A minibinder against a Rhodococcus pyridoxamine 5'-phosphate oxidase domain protein

Binding across an exposed beta sheet is a problem of mixed chemistry. At this site, tryptophans, valines and prolines lay among polar and charged side chains, next to a glycine-rich loop, so a binder had to cover nonpolar surface without stranding groups that need hydrogen bonds. The target was a pyridoxamine 5'-phosphate oxidase N-terminal domain-containing protein from Rhodococcus, and the binder was a 74-residue miniprotein that met it with two helices. Every structure and effect described here came from computational prediction, not measurement.

Target sequence: MTETAPSTLSIPDTVQKRLSDESVIWLTTVDRHGGPVPTPVWFLWSGESFLLFSQPGTAKLANITTRPRVAVNLEADSGGGHVAVFTGTAAVAEGVDDEWRRYVDKYEAGMRSLDYSPDAFRADYSVPVRVTPTRFRGW

Starting binder: PDYDAIDYDALSPDELRQVLALIYSEQMQDAIEAADAFTGFEKKLARESIRKVMKNNGEYIEPGFMEIFYEFLQ

Computed backbone of the complex, before any changes:
Amino acid sequence: MTETAPSTLSIPDTVQKRLSDESVIWLTTVDRHGGPVPTPVWFLWSGESFLLFSQPGTAKLANITTRPRVAVNLEADSGGGHVAVFTGTAAVAEGVDDEWRRYVDKYEAGMRSLDYSPDAFRADYSVPVRVTPTRFRGW
Amino acid sequence: PDYDAIDYDALSPDELRQVLALIYSEQMQDAIEAADAFTGFEKKLARESIRKVMKNNGEYIEPGFMEIFYEFLQ
């Protein structure tokens, strides 16, 4: 029972901490043959949705254009006994400047290890994608 | 397999770890099959994730998956 900002999706506190702390989530999109295409991505959890940045012309972008229903799962945890899976919809996003700054705060060391400044990364990974989850399953 | 049909509350801890190892192994296999289409640093992230699955679930991973993972990590 909480009185915090309303949410349409109930996510356990342990999973919310993992969304804040963990670097990689798996985005599964559906190709034109109905096959699942899981892709690992960096992501920002906004409290309500996932934001990721993609290079243009990728399979994930092509897939969500016609088949926007997607799944997102956290990586195998160190204990090996937990799973967190979200299903929802993915779309190209706009107006992400505030979230971009938070994304940089989360990943700038990773960008540096890849020889990217934040500006260079954003120019290359220029397509923001928002995944809005509608279901969560985990334990 | 239909993972949504599994009654996870009815599984023993060992059975749960077996199911989770299968879920992650199948996902990593699908990723490996798709890896030629990965761009940028996605392949690096996939390799890191596969190593995590092997570390965290390795006792329960079937030998056929382990062979595929080792080959991809070469």
């Amino acid at each position: 029972m909480t009185e915090t900002a309303p949410s349409t999706l109930s996510i356990p506190d342990t999973v919310q901490k993992r969304l804040s702390d963990e670097s990689v989530i798996w985005l599964t999109t559906v190709d034109r043959h109905g096959g699942p295409v899981p892709t690992p991505v960096w992501f920002l959890w906004s409290g309500e949705s996932f934001l990721l940045f993609s290079q243009p012309g990728t399979a994930k972008l092509a897939n969500i254009t016609t088949r926007p229903r997607v799944a997102v799962n956290l990586e195998a945890d160190s204990g090996g006994g937990h799973v967190a899976v979200f299903t929802g919809t993915a779309a190209v996003a706009e107006g992400v400047d505030d979230e971009w700054r938070r994304y940089v705060d989360k990943y700038e060391a990773g960008m540096r290890s890849l020889d990217y400044s934040p500006d260079a990364f954003r120019a290359d990974y220029s397509v923001p994608v928002r995944v809005t989850p509608t279901r969560f399953r985990g334990w | 397999p239909d993972y949504d049909a599994i009654d996870y509350d009815a599984l023993s801890p060992d059975e749960l770890r077996q199911v989770l190892a299968l879920i992650y192994s199948e996902q990593m296999q699908d990723a490996i099959e798709a890896a030629d289409a990965f761009t940028g640093f996605e392949k690096k992230l996939a390799r890191e994730s596969i190593r995590k699955v092997m570390k965290n679930n390795g006792e329960y991973i079937e030998p056929g998956f382990m062979e595929i993972f080792y080959e991809f990590l070469q």

Each mutant was compared with the parent sequence, meaning the best design up to that point, and a substitution was carried forward only if it came out ahead.

Ile23Phe changed a residue in the binder's first helix that had no lasting contact with the target. The mutant was predicted to bind more tightly and became the parent sequence. The new ring lay against target Asn73 and Val83, and binder Tyr24 also reached Val83, although contacts with target His82 were lost. The larger side chain probably spanned a gap to the sheet that isoleucine had left open.

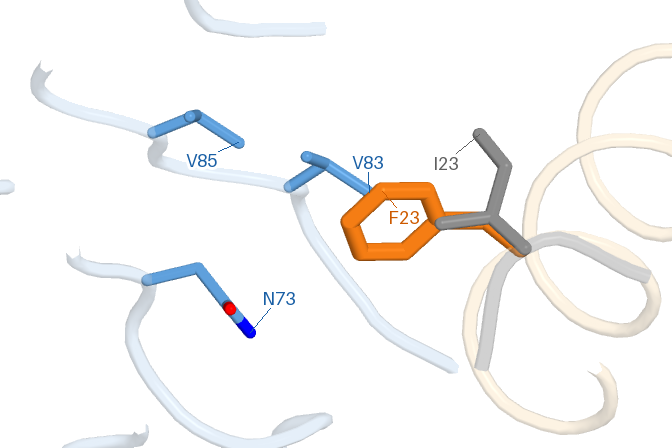
Ile23Phe, with the old side chain in gray, the new one in orange, and target Asn73, Val83 and Val85 in blue. The close-ups each come from a single predicted structure, whose polar contacts are dashed; the text follows the consensus of the predictions, so the two can differ.

Lys52Glu reversed the charge of a second-helix residue that formed a salt bridge with target Glu75. Predicted binding was about the same, and lysine stayed. The glutamate found no steady partner, and binder Ser49 lost its hydrogen bond to target Trp26. The bridge apparently contributed little, as is common when water competes for an ion pair.

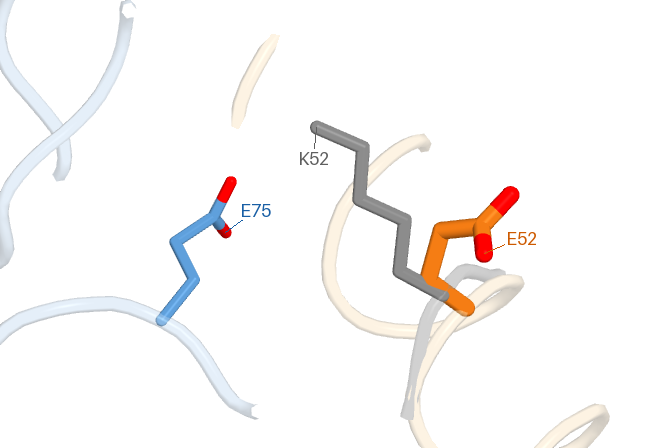
Lys52Glu beside target Glu75.

Leu16Ser put a small polar group in the first helix, where leucine only grazed target Trp139. The calculation had no real preference, so the parent sequence stood. Serine made no persistent contact, but there had presumably been little to lose.

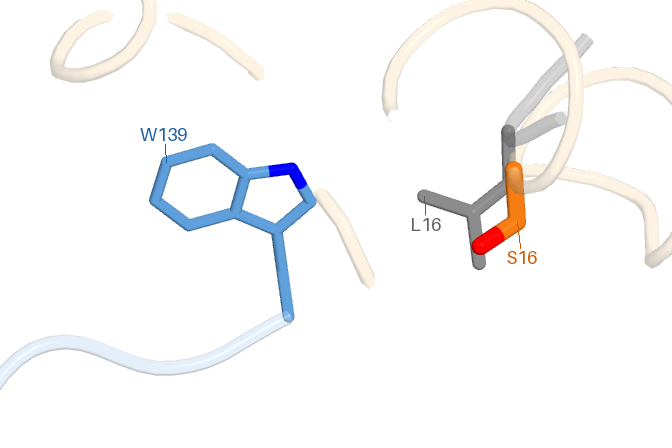
Leu16Ser with target Trp139.

Asp30Ile removed a charge from the first helix at a point resting on target Pro38. This mutant came out level in the prediction and was set aside. Isoleucine rested on the same proline, which suggests that the contact was indifferent to polarity.

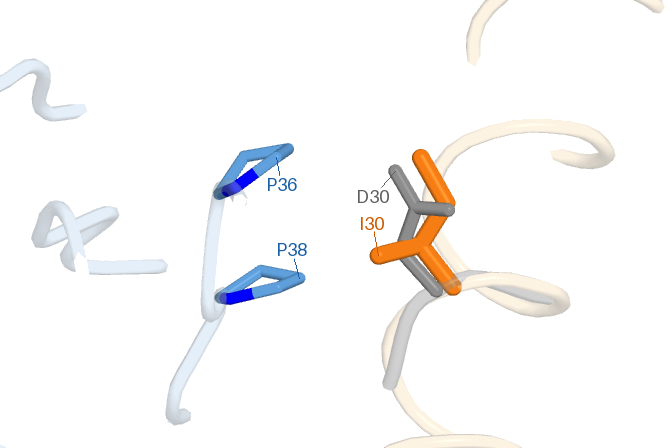
Asp30Ile near target Pro36 and Pro38.

Farther along that helix, Ala34Asn enlarged a residue that just brushed target Val37. It left predicted binding essentially unchanged and was not kept. Asparagine made fuller contact with the valine, though an amide probably gains little from lying against hydrocarbon.

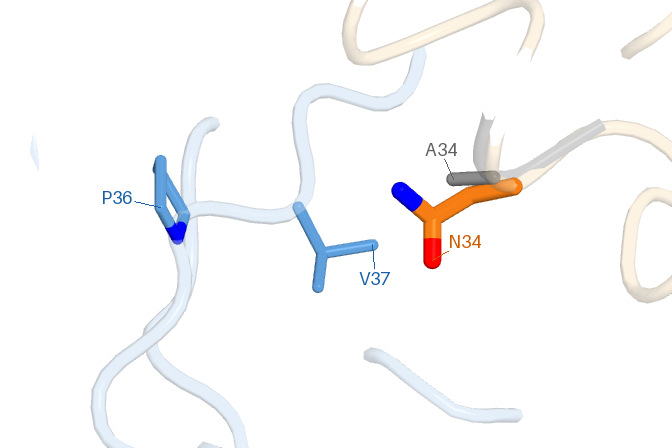
Ala34Asn with target Pro36 and Val37.

Lys52Arg exchanged the lysine paired with target Glu75 for another positive residue. The mutant was neither a better nor a poorer predicted binder, and lysine again remained. Arginine preserved the salt bridge and also lay along the glutamate. Since reversing the charge had been equally uneventful, this pair seemed to have little influence.

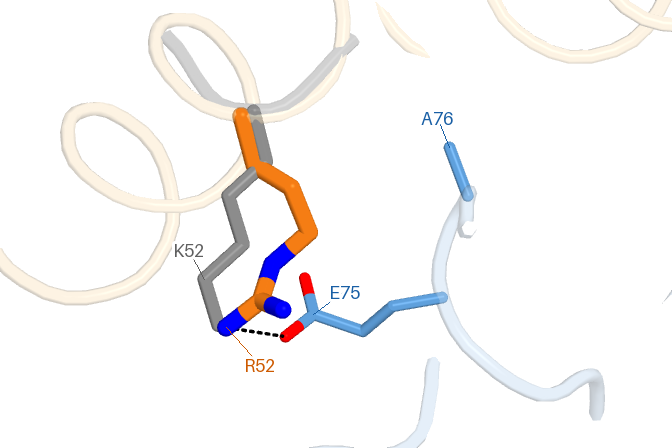
Lys52Arg beside target Glu75 and Ala76.

Ala34Phe placed an aromatic ring where alanine lightly touched target Val37. The prediction hardly moved, and the substitution was dropped. The ring settled against the valine much as asparagine had. With neither a polar nor a nonpolar replacement helping, the position was probably too peripheral for added contact to matter.

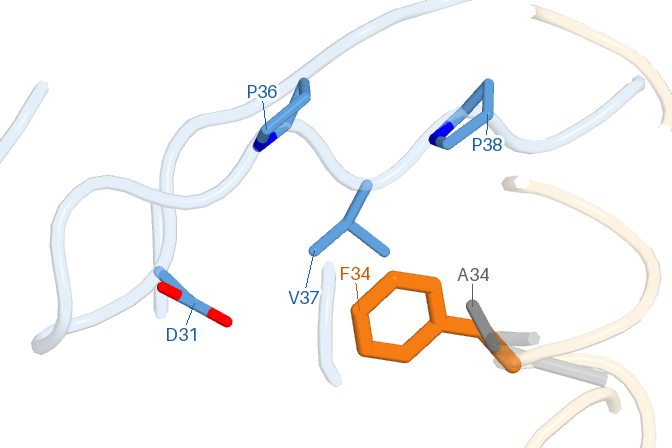
Ala34Phe with target Asp31, Pro36, Val37 and Pro38.

Ala31Ile introduced a branched side chain where a first-helix methyl group sat against target Trp26. It was strongly disfavored by the calculation and was discarded. Isoleucine touched both Trp26 and Pro38 of the target, but binder Leu20, Phe23 and Gln27 lost their respective contacts with target Val83, Asn73 and Pro38. Losses along successive turns suggest that the extra bulk acted as a wedge, lifting the helix from the sheet.

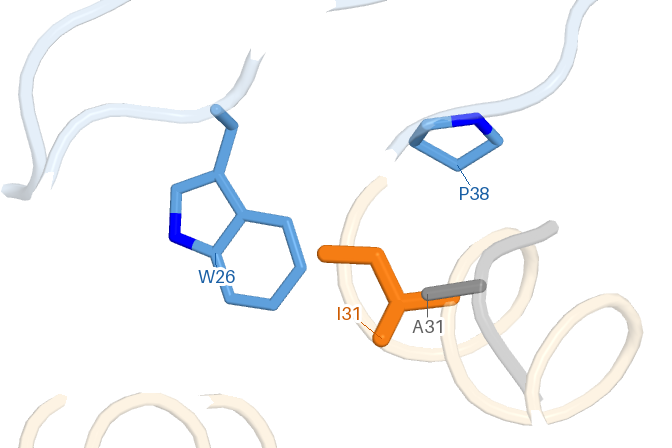
Ala31Ile with target Trp26 and Pro38.

In the second helix, Asn56Leu replaced an amide that hydrogen-bonded to the backbone of target Asp77 and leaned on Ser78. Mutant and parent sequence were predicted to bind about equally, so asparagine was retained. Leucine lay against target Ala76 and Ser78, and its nonpolar contact may have offset the missing hydrogen bond.

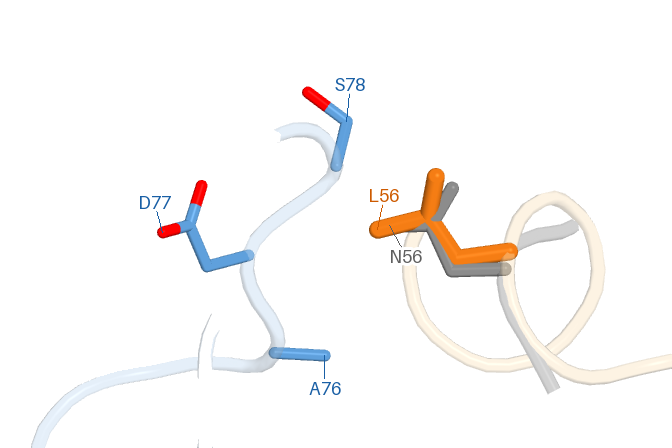
Asn56Leu beside target Ala76, Asp77 and Ser78.

Leu20Thr shortened a first-helix residue that contacted target Gly81, Val83 and Trp139. The mutant came out ahead in the prediction and became the parent sequence, now carrying Leu20Thr+Ile23Phe. Threonine still touched the glycine and valine, and it formed a hydrogen bond with target Trp139. Binder Leu16 also settled onto that tryptophan, and binder Ala46 onto target Trp26. The hydrogen bond may explain the gain, or the smaller side chain may have let the helices seat more closely; the two effects could not be separated.

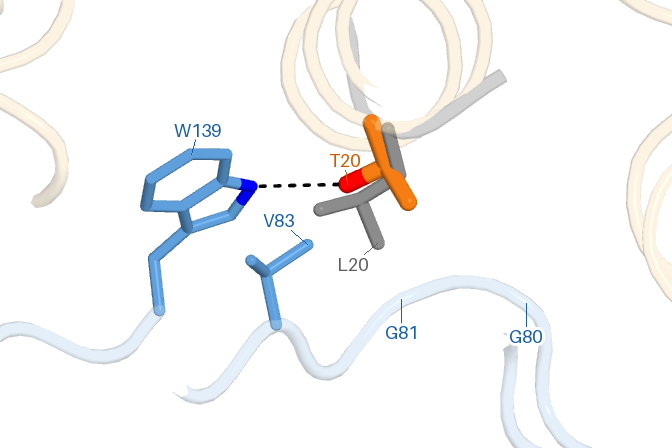
Leu20Thr with target Gly80, Gly81, Val83 and Trp139.

Phe38Leu altered the loop between the two helices, where the ring covered target Thr39 and Pro40. Predicted binding held steady, and the parent sequence was unchanged. Leucine reached only Thr39, so the ring's contact with the proline appeared dispensable.

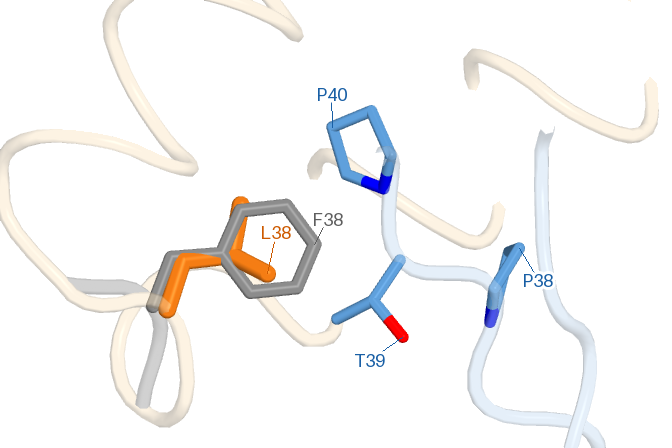
Phe38Leu near target Pro38, Thr39 and Pro40.

Met28Phe swapped a flexible first-helix side chain lying on target Trp26 for a rigid ring. The calculation favored neither version, and methionine stayed. Phenylalanine kept the tryptophan contact. Binder Tyr24 gained hydrogen bonds to the target backbone while binder Arg17 and Asn56 lost theirs, a redistribution that may have roughly cancelled out.

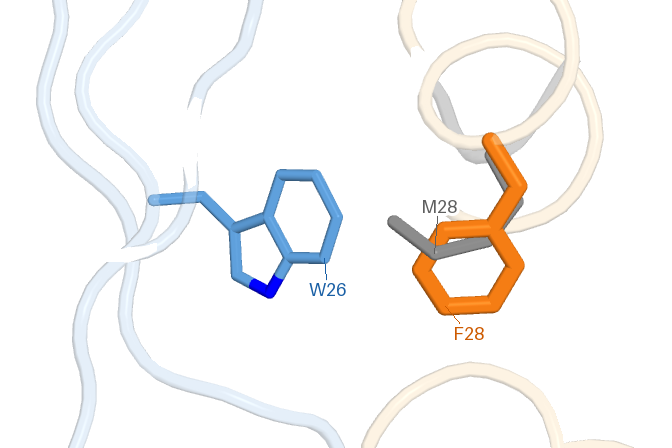
Met28Phe beside target Trp26.

Leu16Tyr changed the leucine that by now rested against target Trp139. It made no appreciable difference to predicted affinity and was not adopted. Tyrosine maintained that contact and hydrogen-bonded to the backbone of target His82 and Trp139, but binder Arg17 and Tyr24 gave up their bonds to the target backbone. Together with the earlier serine, this pointed to a permissive position.

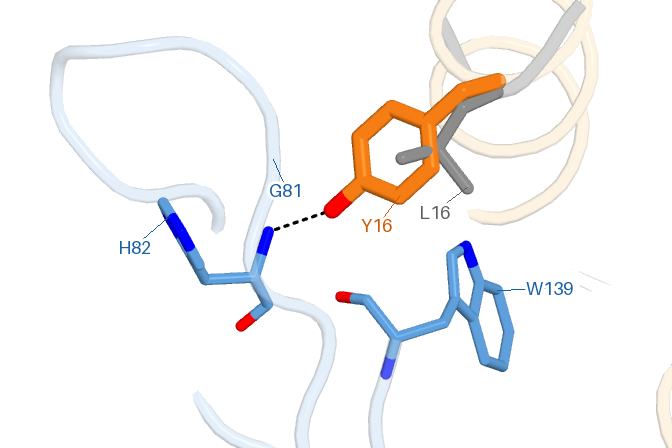
Leu16Tyr with target Gly81, His82 and Trp139.

Asp4Tyr removed a carboxylate in the binder's N-terminal loop that formed salt bridges with target Arg135 and Arg137. The mutant was a comparable predicted binder, and aspartate was kept. Tyrosine lay against target Arg137 and Trp139, and its backbone hydrogen-bonded to Arg137. Either these contacts made up for the salt bridges, or neither arrangement contributed much.

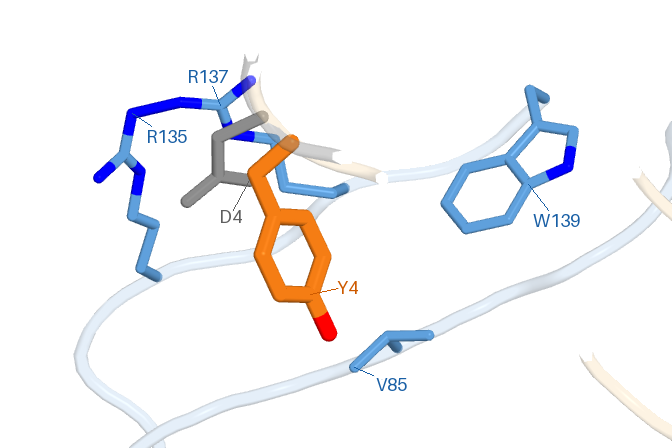
Asp4Tyr with target Val85, Arg135, Arg137 and Trp139.

Leu45Pro replaced a second-helix leucine nestled among target Val24, Pro40 and Val41. It was predicted to weaken binding greatly and was rejected. The binder could no longer be placed reliably on the target, so there were no new contacts to interpret. Proline lacks the amide hydrogen that a helix needs and cannot reach as far as leucine, so it probably both disturbed the helix and uncovered the hydrophobic patch.

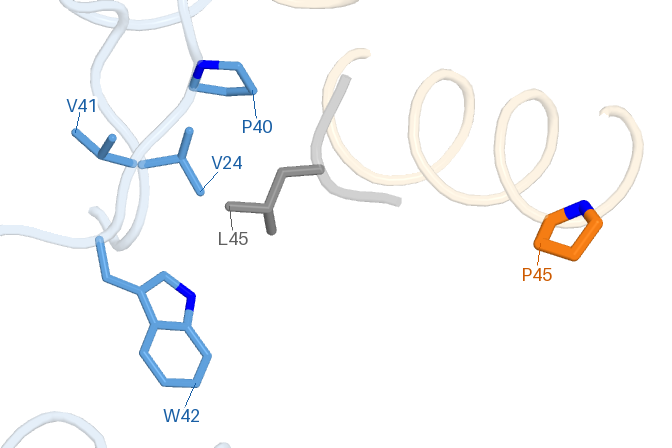
Leu45Pro laid onto the pose of the parent sequence, with target Val24, Pro40, Val41 and Trp42.

Tyr8Trp enlarged an aromatic residue in the N-terminal loop that leaned on target Trp139. The two sequences came out about even in the prediction, and tyrosine remained. The new indole met the same tryptophan while binder Val19 lost touch with it, so the larger ring may simply have traded one contact for another.

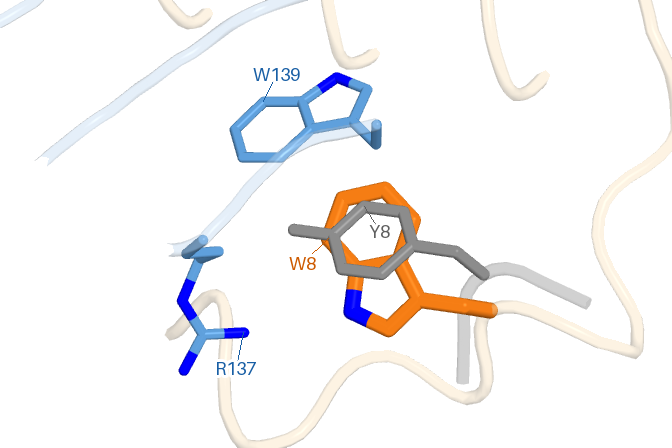
Tyr8Trp near target Arg137 and Trp139.

The best design of the series was Leu20Thr+Ile23Phe. It was a far better predicted binder than the starting sequence, and its interface was modelled with confidence.

Final binder: PDYDAIDYDALSPDELRQVTALFYSEQMQDAIEAADAFTGFEKKLARESIRKVMKNNGEYIEPGFMEIFYEFLQ

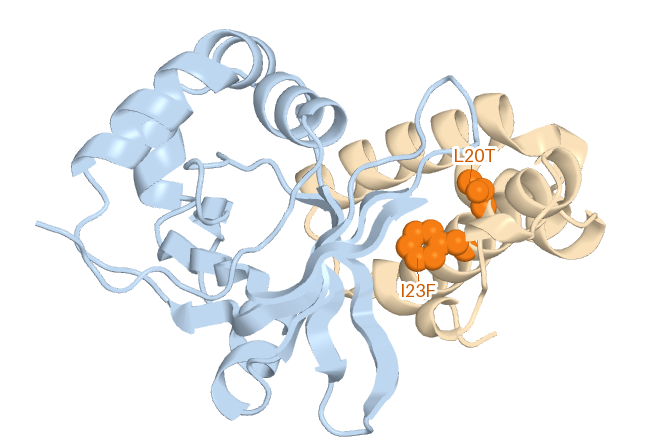
The final complex, with the target in pale blue, the binder in pale orange, and the side chains introduced by Leu20Thr+Ile23Phe as orange spheres.

Overall, the predictions favored a first helix seated closely on the target's sheet, with each side chain sized to the space beneath it. That meant an aromatic ring at binder position 23, which in the final complex reached target Asn73, Val83, Val85 and Trp139; a compact threonine at position 20, touching target Val83 and hydrogen-bonding to Trp139; and a small alanine at position 31 against target Trp26. In the second helix they favored a helix-compatible hydrophobic residue, leucine, at position 45, over target Val24, Pro40 and Val41. Binder Tyr24, Gln27, Phe41, Glu42 and Ser49 also lined the modelled interface, but they were never substituted, so their importance remained untested.

The changes to avoid, according to the calculation, were branched bulk at position 31 and proline at position 45. Binder positions 4, 8, 16, 28, 30, 34, 38, 52 and 56 accepted the replacements tried without a clear predicted gain or loss, even when salt bridges disappeared. The predictions responded more to fit against the sheet than to charge pairing or extra contact around its margins.